User: The target is the STAS domain-containing protein from Sulfitobacter, and the binder is a nanobody.
Target sequence: MTCKIMLSDRLHSGKADDLIRLLAQKSGQDITIDGLKVLSVGARAAEILLRFQRFCLSSGHVFQIEASPDFVDDLRLMGMAEALLGGEQPL
Starting nanobody, numbered sequentially from its first residue: EVQLVESGGGLVQAGGSLRLSCVASGITLSGYFMAWYRQPPGNERDWVATILDGALSYADSVKGRFTVSRDNAKNTLYLQMNSLEPEDTATYYCWDVDENIWGQGTLVTVSS
The structures and the outcomes here are all computed, with binding effects predicted from modelled interfaces, and none of it is measured. The first variant is F33->L, in CDR1. How does it fare against the starting design as the baseline?

Model: F33->L is a poorer predicted binder, so the baseline stays as it is. In the baseline, the binder's F33 lies against the target's R51, F52 and F55, all in helices. L33 keeps only F55. Nearby, binder Y32 picks up a contact with R51, but binder D53 loses its salt bridge to that same arginine. The likely reason is that the smaller leucine, which has no aromatic ring, fills less of this largely aromatic patch.

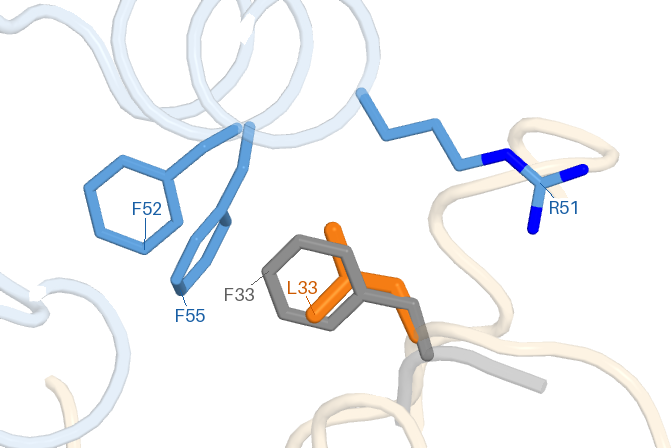
F33->L in close-up, with the old side chain gray, the new one orange, and the target's R51, F52 and F55 blue. The close-ups each come from a single predicted structure, whose polar contacts are dashed; some don't hold up in repeat predictions, and the text doesn't count them.

User: Next is L52->I in CDR2, a swap between two nonpolar side chains of the same size. What is predicted?

Model: The predicted effect is neutral, and the baseline is kept. L52 touches the target's I20 and F52, while I52 touches only I20. Losing the F52 contact might have been expected to cost something, but no cost shows. Perhaps the two residues are simply similar enough: both are nonpolar, and they differ only in where the chain branches.

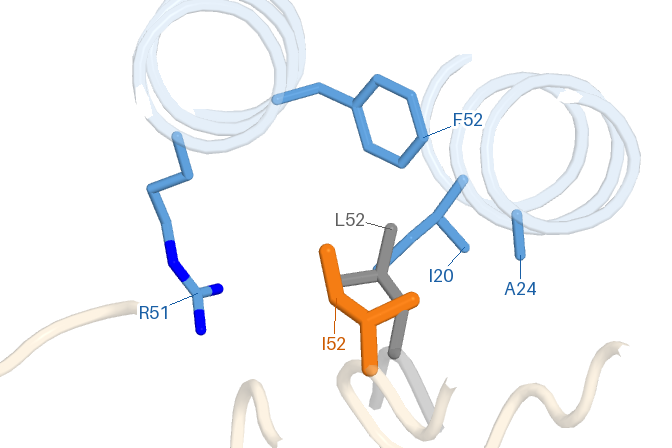
L52->I in close-up, with the target's I20, A24, R51 and F52.

User: Then D53->E, also in CDR2. It keeps the negative charge and lengthens the side chain. Does that matter?

Model: It makes no real difference in the predictions, so the baseline still has D53. That aspartate rests on the target's I20 and forms a salt bridge with R51. E53 keeps both contacts and adds a second salt bridge, to R44. The contacts don't explain why the extra bridge brings no gain. What the result does suggest is that either acid is tolerated beside these arginines.

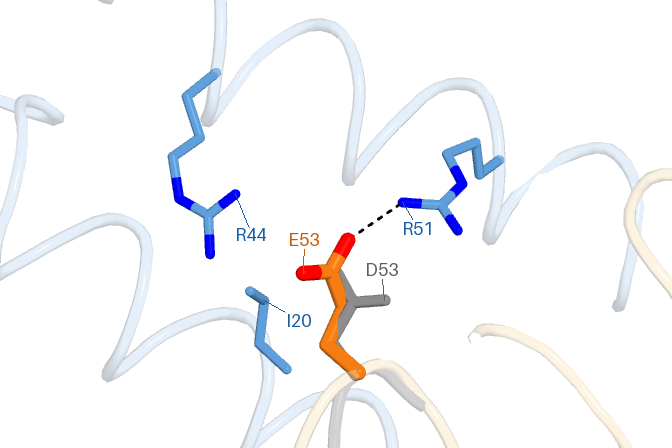
D53->E in close-up, with the target's I20, R44 and R51.

User: What if D53->E is combined with A55->V, a larger nonpolar residue two positions further along CDR2?

Model: This pair is also predicted to bind about as well as the baseline, and neither replacement is carried forward. E53 again bridges R44 and R51 while touching I20. At position 55, alanine touches only the target's R21, whereas V55 reaches I20 as well. Since D53->E alone was neutral too, the added valine seems to contribute little in this setting, even with its wider nonpolar contact.

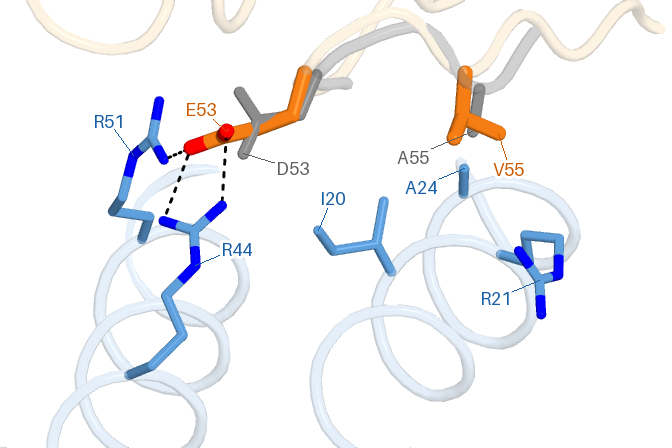
D53->E with A55->V in close-up, with the target's I20, R21, A24, R44 and R51.

User: Moving to CDR3, the variant is D98->L, which trades a charged side chain for a nonpolar one. What happens?

Model: D98->L is expected to hurt binding badly, and the baseline is unchanged. The binder's D98 forms a salt bridge with the target's R51. With L98, the model no longer places the binder with confidence, so there are no new contacts to read. The simplest inference is that leucine, having no charge, cannot replace the attraction between D98 and the arginine.

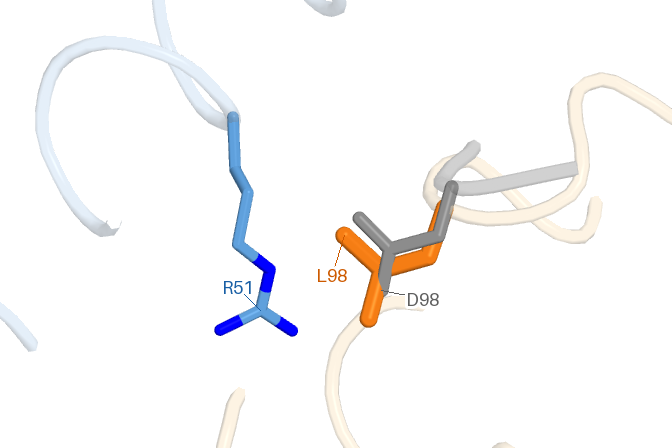
D98->L in close-up, with the variant laid onto the baseline's pose and the target's R51 shown.

User: T50->I in CDR2 keeps a similar size but removes the hydroxyl group. How does that do?

Model: The predicted effect is strongly negative, so T50 stays. In the baseline, T50 hydrogen-bonds to the target's S27, which sits in a loop. Isoleucine's side chain cannot form a hydrogen bond at all, and the modelled placement of this variant is too uncertain to show what I50 would touch. The loss of that bond probably matters here, given how close the two side chains are in size.

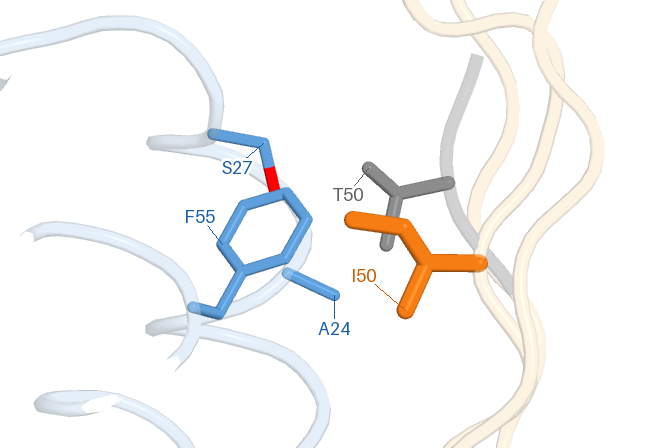
T50->I in close-up, with the target's A24, S27 and F55.

User: S57->A, at the far end of CDR2, also removes a hydroxyl. Is the result similar?

Model: No, S57->A is a better predicted binder, and it becomes part of the baseline. The side chain of S57 hydrogen-bonds to the backbone of the target's A24. A57 gives up that bond and instead lies against A24 and Q25. A plausible reading is that a small nonpolar side chain suits this tight contact better than a polar one, whose hydrogen bond may not repay the cost of shedding water.

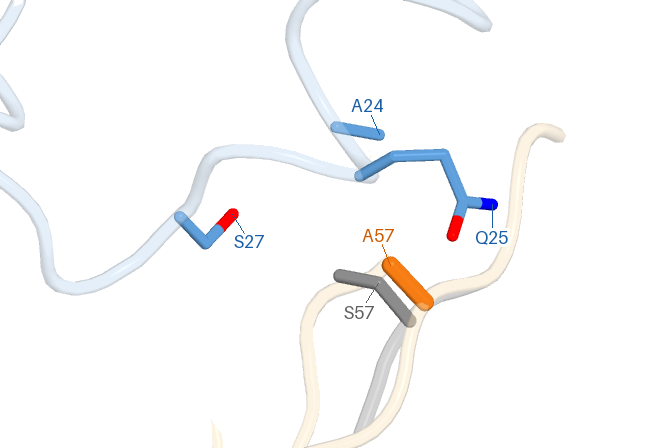
S57->A in close-up, with the target's A24, Q25 and S27.

User: With A57 in place, try D98->Y. Tyrosine is polar and aromatic, but neutral.

Model: It is a far poorer predicted binder, and D98 remains. In the current baseline, D98 forms salt bridges with two target arginines, R51 and R54. The model gives no trustworthy placement for Y98, so its contacts are unknown. Leucine failed at this position in the predictions as well. The two residues share one thing that could account for this: neither carries the negative charge that pairs with the arginines.

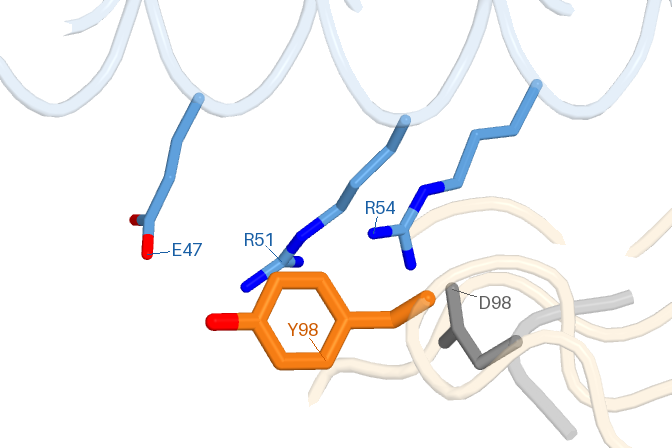
D98->Y in close-up, with the target's E47, R51 and R54.

User: And A57->D, which puts a negative charge at the position that was just changed?

Model: The replacement is predicted to be very damaging, so A57 is kept. Alanine there rests against the target's A24 and Q25, neither of which is charged. The pose modelled with D57 cannot be relied on, so it offers no contacts to compare. An aspartate here would probably be a charge without a partner, in a spot that seems to favor something small and nonpolar.

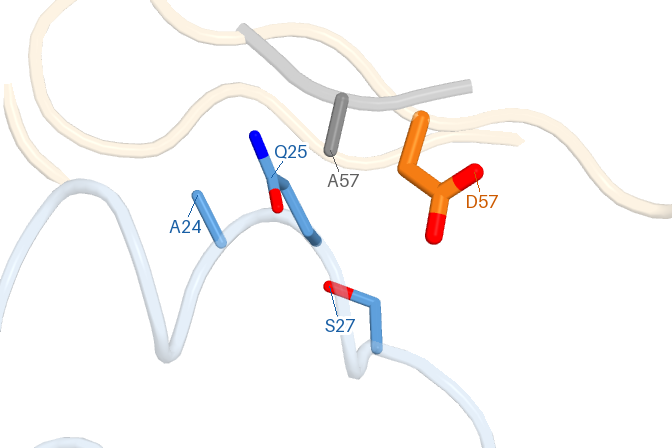
A57->D in close-up, with the target's A24, Q25 and S27.

User: Now a CDR2 pair, D53->F with A55->P. One removes a charge and adds an aromatic ring, and the other brings in a rigid proline. What do the predictions say?

Model: Together they are expected to hurt severely, and neither enters the baseline. D53 has its salt bridge to the target's R51 and a contact with I20, while A55 touches R21. The variant has no dependable modelled placement, so the fate of those contacts is unclear. Phenylalanine cannot form the salt bridge and proline may stiffen the loop, but the pair does not reveal which replacement does the harm.

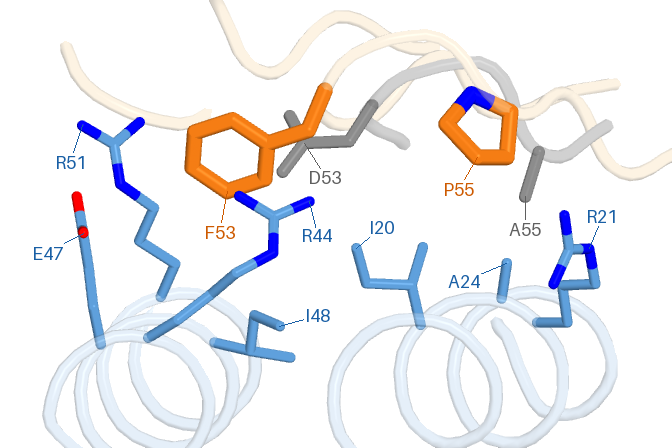
D53->F with A55->P in close-up, with the target's I20, R21, A24, R44, E47, I48 and R51.

User: A55->D would place an acid near the target's R21. Does the opposite charge pay off?

Model: Not in the predictions: A55->D comes out far worse, and A55 stays. Yet the contacts look richer on paper. A55 merely touches R21, whereas D55 touches I20 and R21 and forms a salt bridge with R21. Nothing in these contacts explains the poor result. It is a useful warning that one more salt bridge in a model does not guarantee stronger predicted binding.

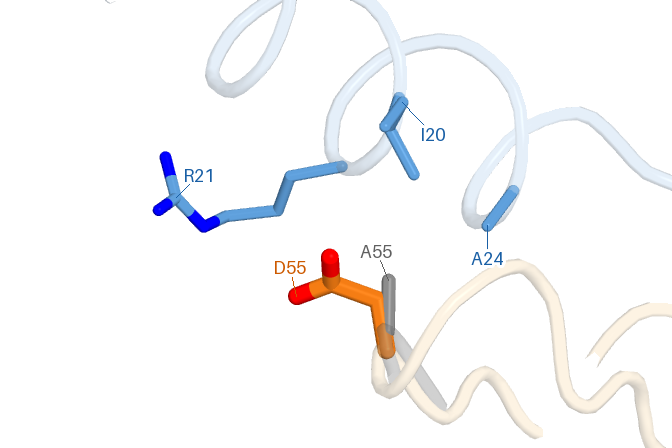
A55->D in close-up, with the target's I20, R21 and A24.

User: The next variant joins Y32->Q in CDR1 with A55->V in CDR2. How does the pair rank?

Model: The pair is expected to help, and both replacements join the baseline. Position 32 has only marginal contact with the target's R51, as tyrosine or as glutamine. At position 55 the change is larger: alanine touches R21 alone, while V55 reaches D17, I20 and R21. Binder D53 also switches its salt bridge from R51 to R44. The wider contact of V55 may contribute, but the two replacements were not separated, so neither can take the credit. A55->V was neutral earlier, when paired with D53->E and without A57.

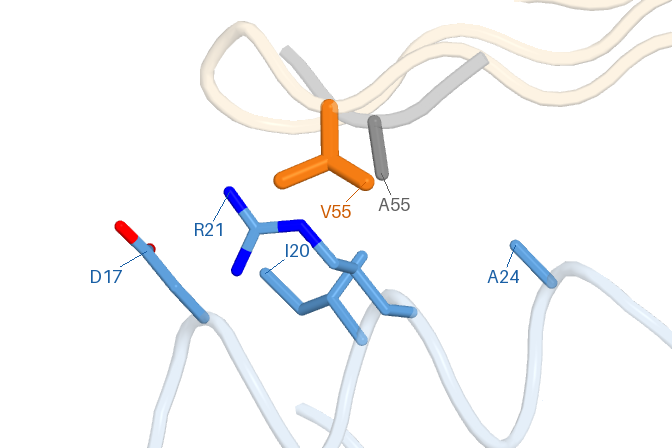
A55->V in close-up, from the variant that also carries Y32->Q, with the target's D17, I20, R21 and A24.

User: On this new baseline, is D53->E worth another look?

Model: Its predicted effect is again flat, so D53 is retained. D53 now bridges the target's R44 and rests on I20. E53 keeps those contacts and adds a salt bridge to R51, but it also comes close to D17, another negative charge. That repulsion may cancel whatever the second arginine offers.

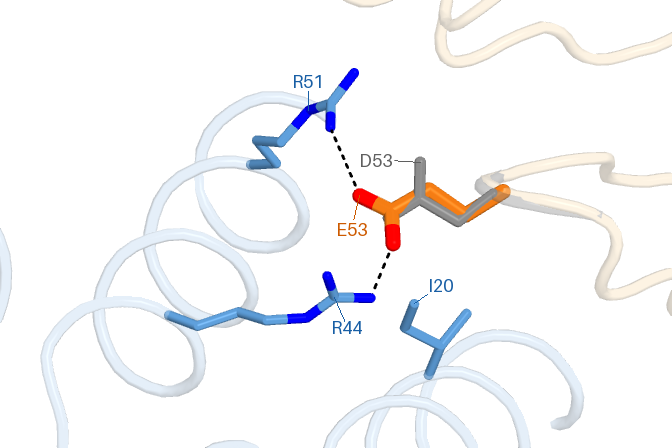
D53->E in close-up on the updated baseline, with the target's I20, R44 and R51.

User: Back to CDR1 with F33->M, which swaps the ring for a long, flexible nonpolar chain. What is the outcome?

Model: F33->M is predicted to match the baseline, and F33 stays for now. Both residues lie against the target's R51, F52 and F55. With M33, the binder's A35 and T50 also come into contact with F55, though no benefit follows. Methionine probably substitutes well because it is nonpolar and long enough to cover the same patch.

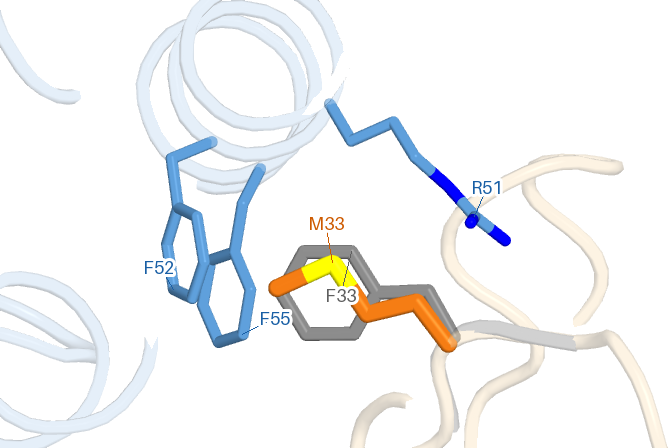
F33->M in close-up, with the target's R51, F52 and F55.

User: V97->R in CDR3 replaces a modest nonpolar side chain with a long, positively charged one. Does it find partners?

Model: It finds several, yet it is a much poorer predicted binder, and V97 remains. V97 rests against the target's R54 and F55. In the variant the whole pose shifts: the side chain of R97 hydrogen-bonds to the backbone of L23, A24 and K26 and lies against F52 and F55. Binder W47 gains A24 and Q25, and T50 gains A24. Meanwhile, F33 loses R51, F52 and F55 altogether. The long, charged arginine probably doesn't fit the original arrangement, and its new bonds seem not to make up for what F33 loses.

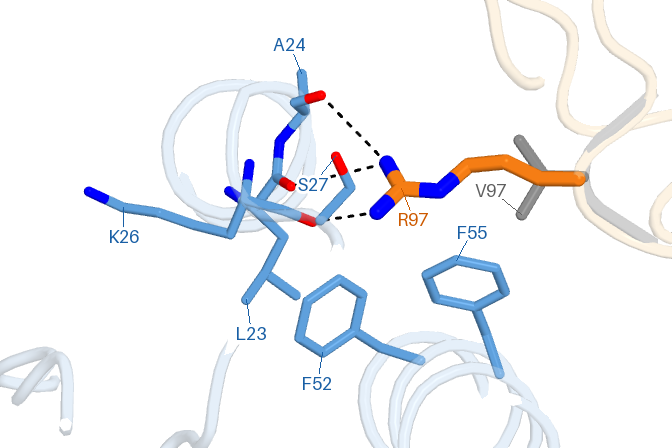
V97->R in close-up, with the old binder laid onto the new pose and the target's L23, A24, K26, S27, F52 and F55.

User: Next come F33->Y and L52->K together, adding a hydroxyl in CDR1 and a positive charge in CDR2. What is predicted?

Model: The combination is expected to weaken binding greatly, so both positions keep their residues. F33 covers the target's R51, F52 and F55, and L52 touches I20 and F52. The variant's modelled placement is too doubtful to give replacement contacts. A lysine charge beside nonpolar I20 and F52 looks unfavorable, and tyrosine adds polarity to its own patch, but the test cannot divide the blame.

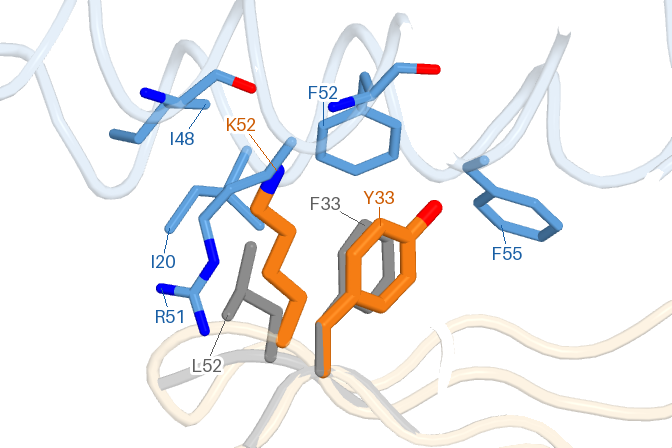
F33->Y with L52->K in close-up, with the variant laid onto the baseline's pose and the target's I20, I48, R51, F52 and F55.

User: F33->L was tried on the starting design. What about the same replacement on the current baseline, with Q32, V55 and A57?

Model: This time F33->L is a better predicted binder, and L33 enters the baseline. On the starting design, leucine kept only the F55 contact. Here it lies against the target's R51, F52 and F55, just as F33 does. Around it, binder A35 gains F55, and T50 gains A24 and F52. The smaller side chain may let its neighbors approach more closely. The same replacement can evidently rank differently in a different setting, though which of the earlier replacements makes the difference is not shown.

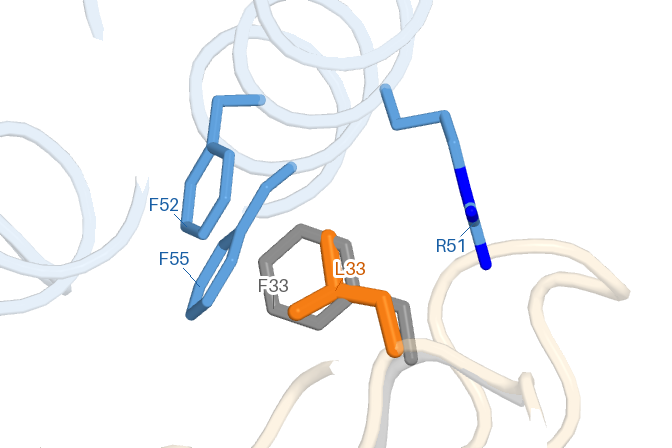
F33->L in close-up on the updated baseline, with the target's R51, F52 and F55.

User: Now G31->D in CDR1 with W95->R in CDR3. How does this pair compare?

Model: It is a far poorer predicted binder, and neither replacement is kept. At position 31 the contact is unchanged, since the binder's backbone hydrogen-bonds to the target's R51 with either residue. At 95, tryptophan lies against F55, S58 and S59. R95 instead hydrogen-bonds to the side chains of S58 and S59 and to the backbone of S58, losing F55. Binder A35 and Y37 lose F55 too, and T50 loses F52. The lost nonpolar contact probably outweighs the new hydrogen bonds, although G31->D was not tested alone.

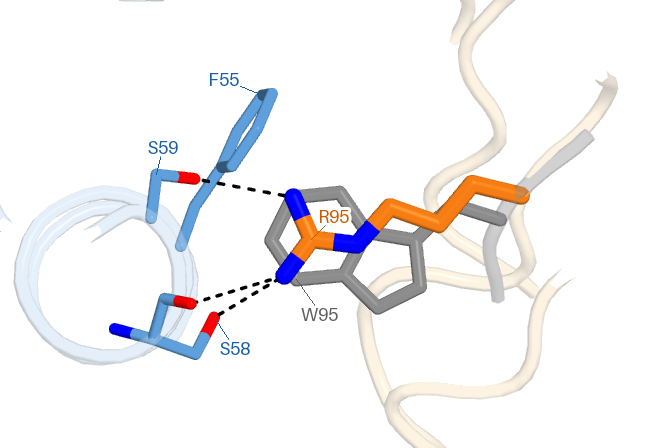
W95->R in close-up, from the variant that also carries G31->D, with the target's F55, S58 and S59.

User: And L33->S, a small polar residue at the CDR1 position just changed?

Model: The predicted effect is strongly negative, so L33 stays. Leucine there touches the target's R51, F52 and F55. The model does not settle on a reliable placement with S33, so no contacts can be compared. Serine is both smaller and more polar, and it probably cannot cover this nonpolar surface.

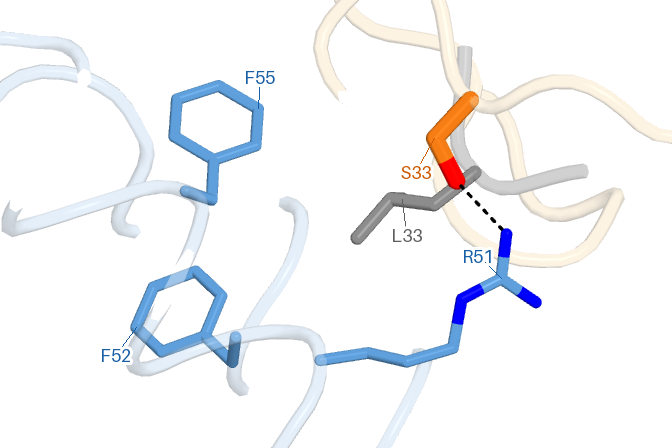
L33->S in close-up, with the target's R51, F52 and F55.

User: Which design stands as the overall best, and what does this target seem to want from a binder?

Model: The best design carries Y32->Q, F33->L, A55->V and S57->A, and it is a far better predicted binder than the starting nanobody.
Final sequence: EVQLVESGGGLVQAGGSLRLSCVASGITLSGQLMAWYRQPPGNERDWVATILDGVLAYADSVKGRFTVSRDNAKNTLYLQMNSLEPEDTATYYCWDVDENIWGQGTLVTVSS

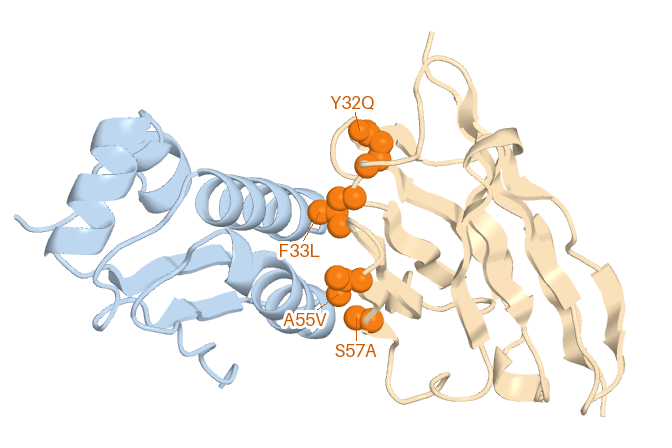
The whole final complex, with the target pale blue, the binder pale orange, and the side chains that differ from the start shown as orange spheres.

The predictions favor a nonpolar center ringed by well-matched polar contacts. The center is the target's F52 and F55. Position 33 needs a side chain that is nonpolar and large enough to cover them: leucine ranks best in the final setting, phenylalanine and methionine are workable, and serine is strongly disfavored. Leucine's advantage depends on the surrounding residues, since it ranked worse in the starting design. W95 and V97 also touch F55. Arginine at 97 is strongly disfavored, and so is arginine at 95, though that was tested only alongside G31->D.

Around this center, the target's arginines call for acids. D98, which pairs with R51, looks essential, as neither leucine nor tyrosine replaces it. At 53, aspartate and glutamate are equivalent in the predictions, and reaching a second arginine brings no gain.

Along CDR2, T50 should keep its hydrogen bond to S27. Position 52 accepts leucine or isoleucine, while lysine fared badly in a pair. Position 55 appears to suit valine, with the doubt that its gain came together with Y32->Q; aspartate is a poor choice there despite its salt bridge to R21. Position 57 favors small, nonpolar alanine over serine, and strongly over aspartate.

What to avoid, then, is charge placed against the nonpolar surface, loss of the acid at 98, and trust in contact-counting alone: several variants gained salt bridges or hydrogen bonds and still ranked no better, or far worse.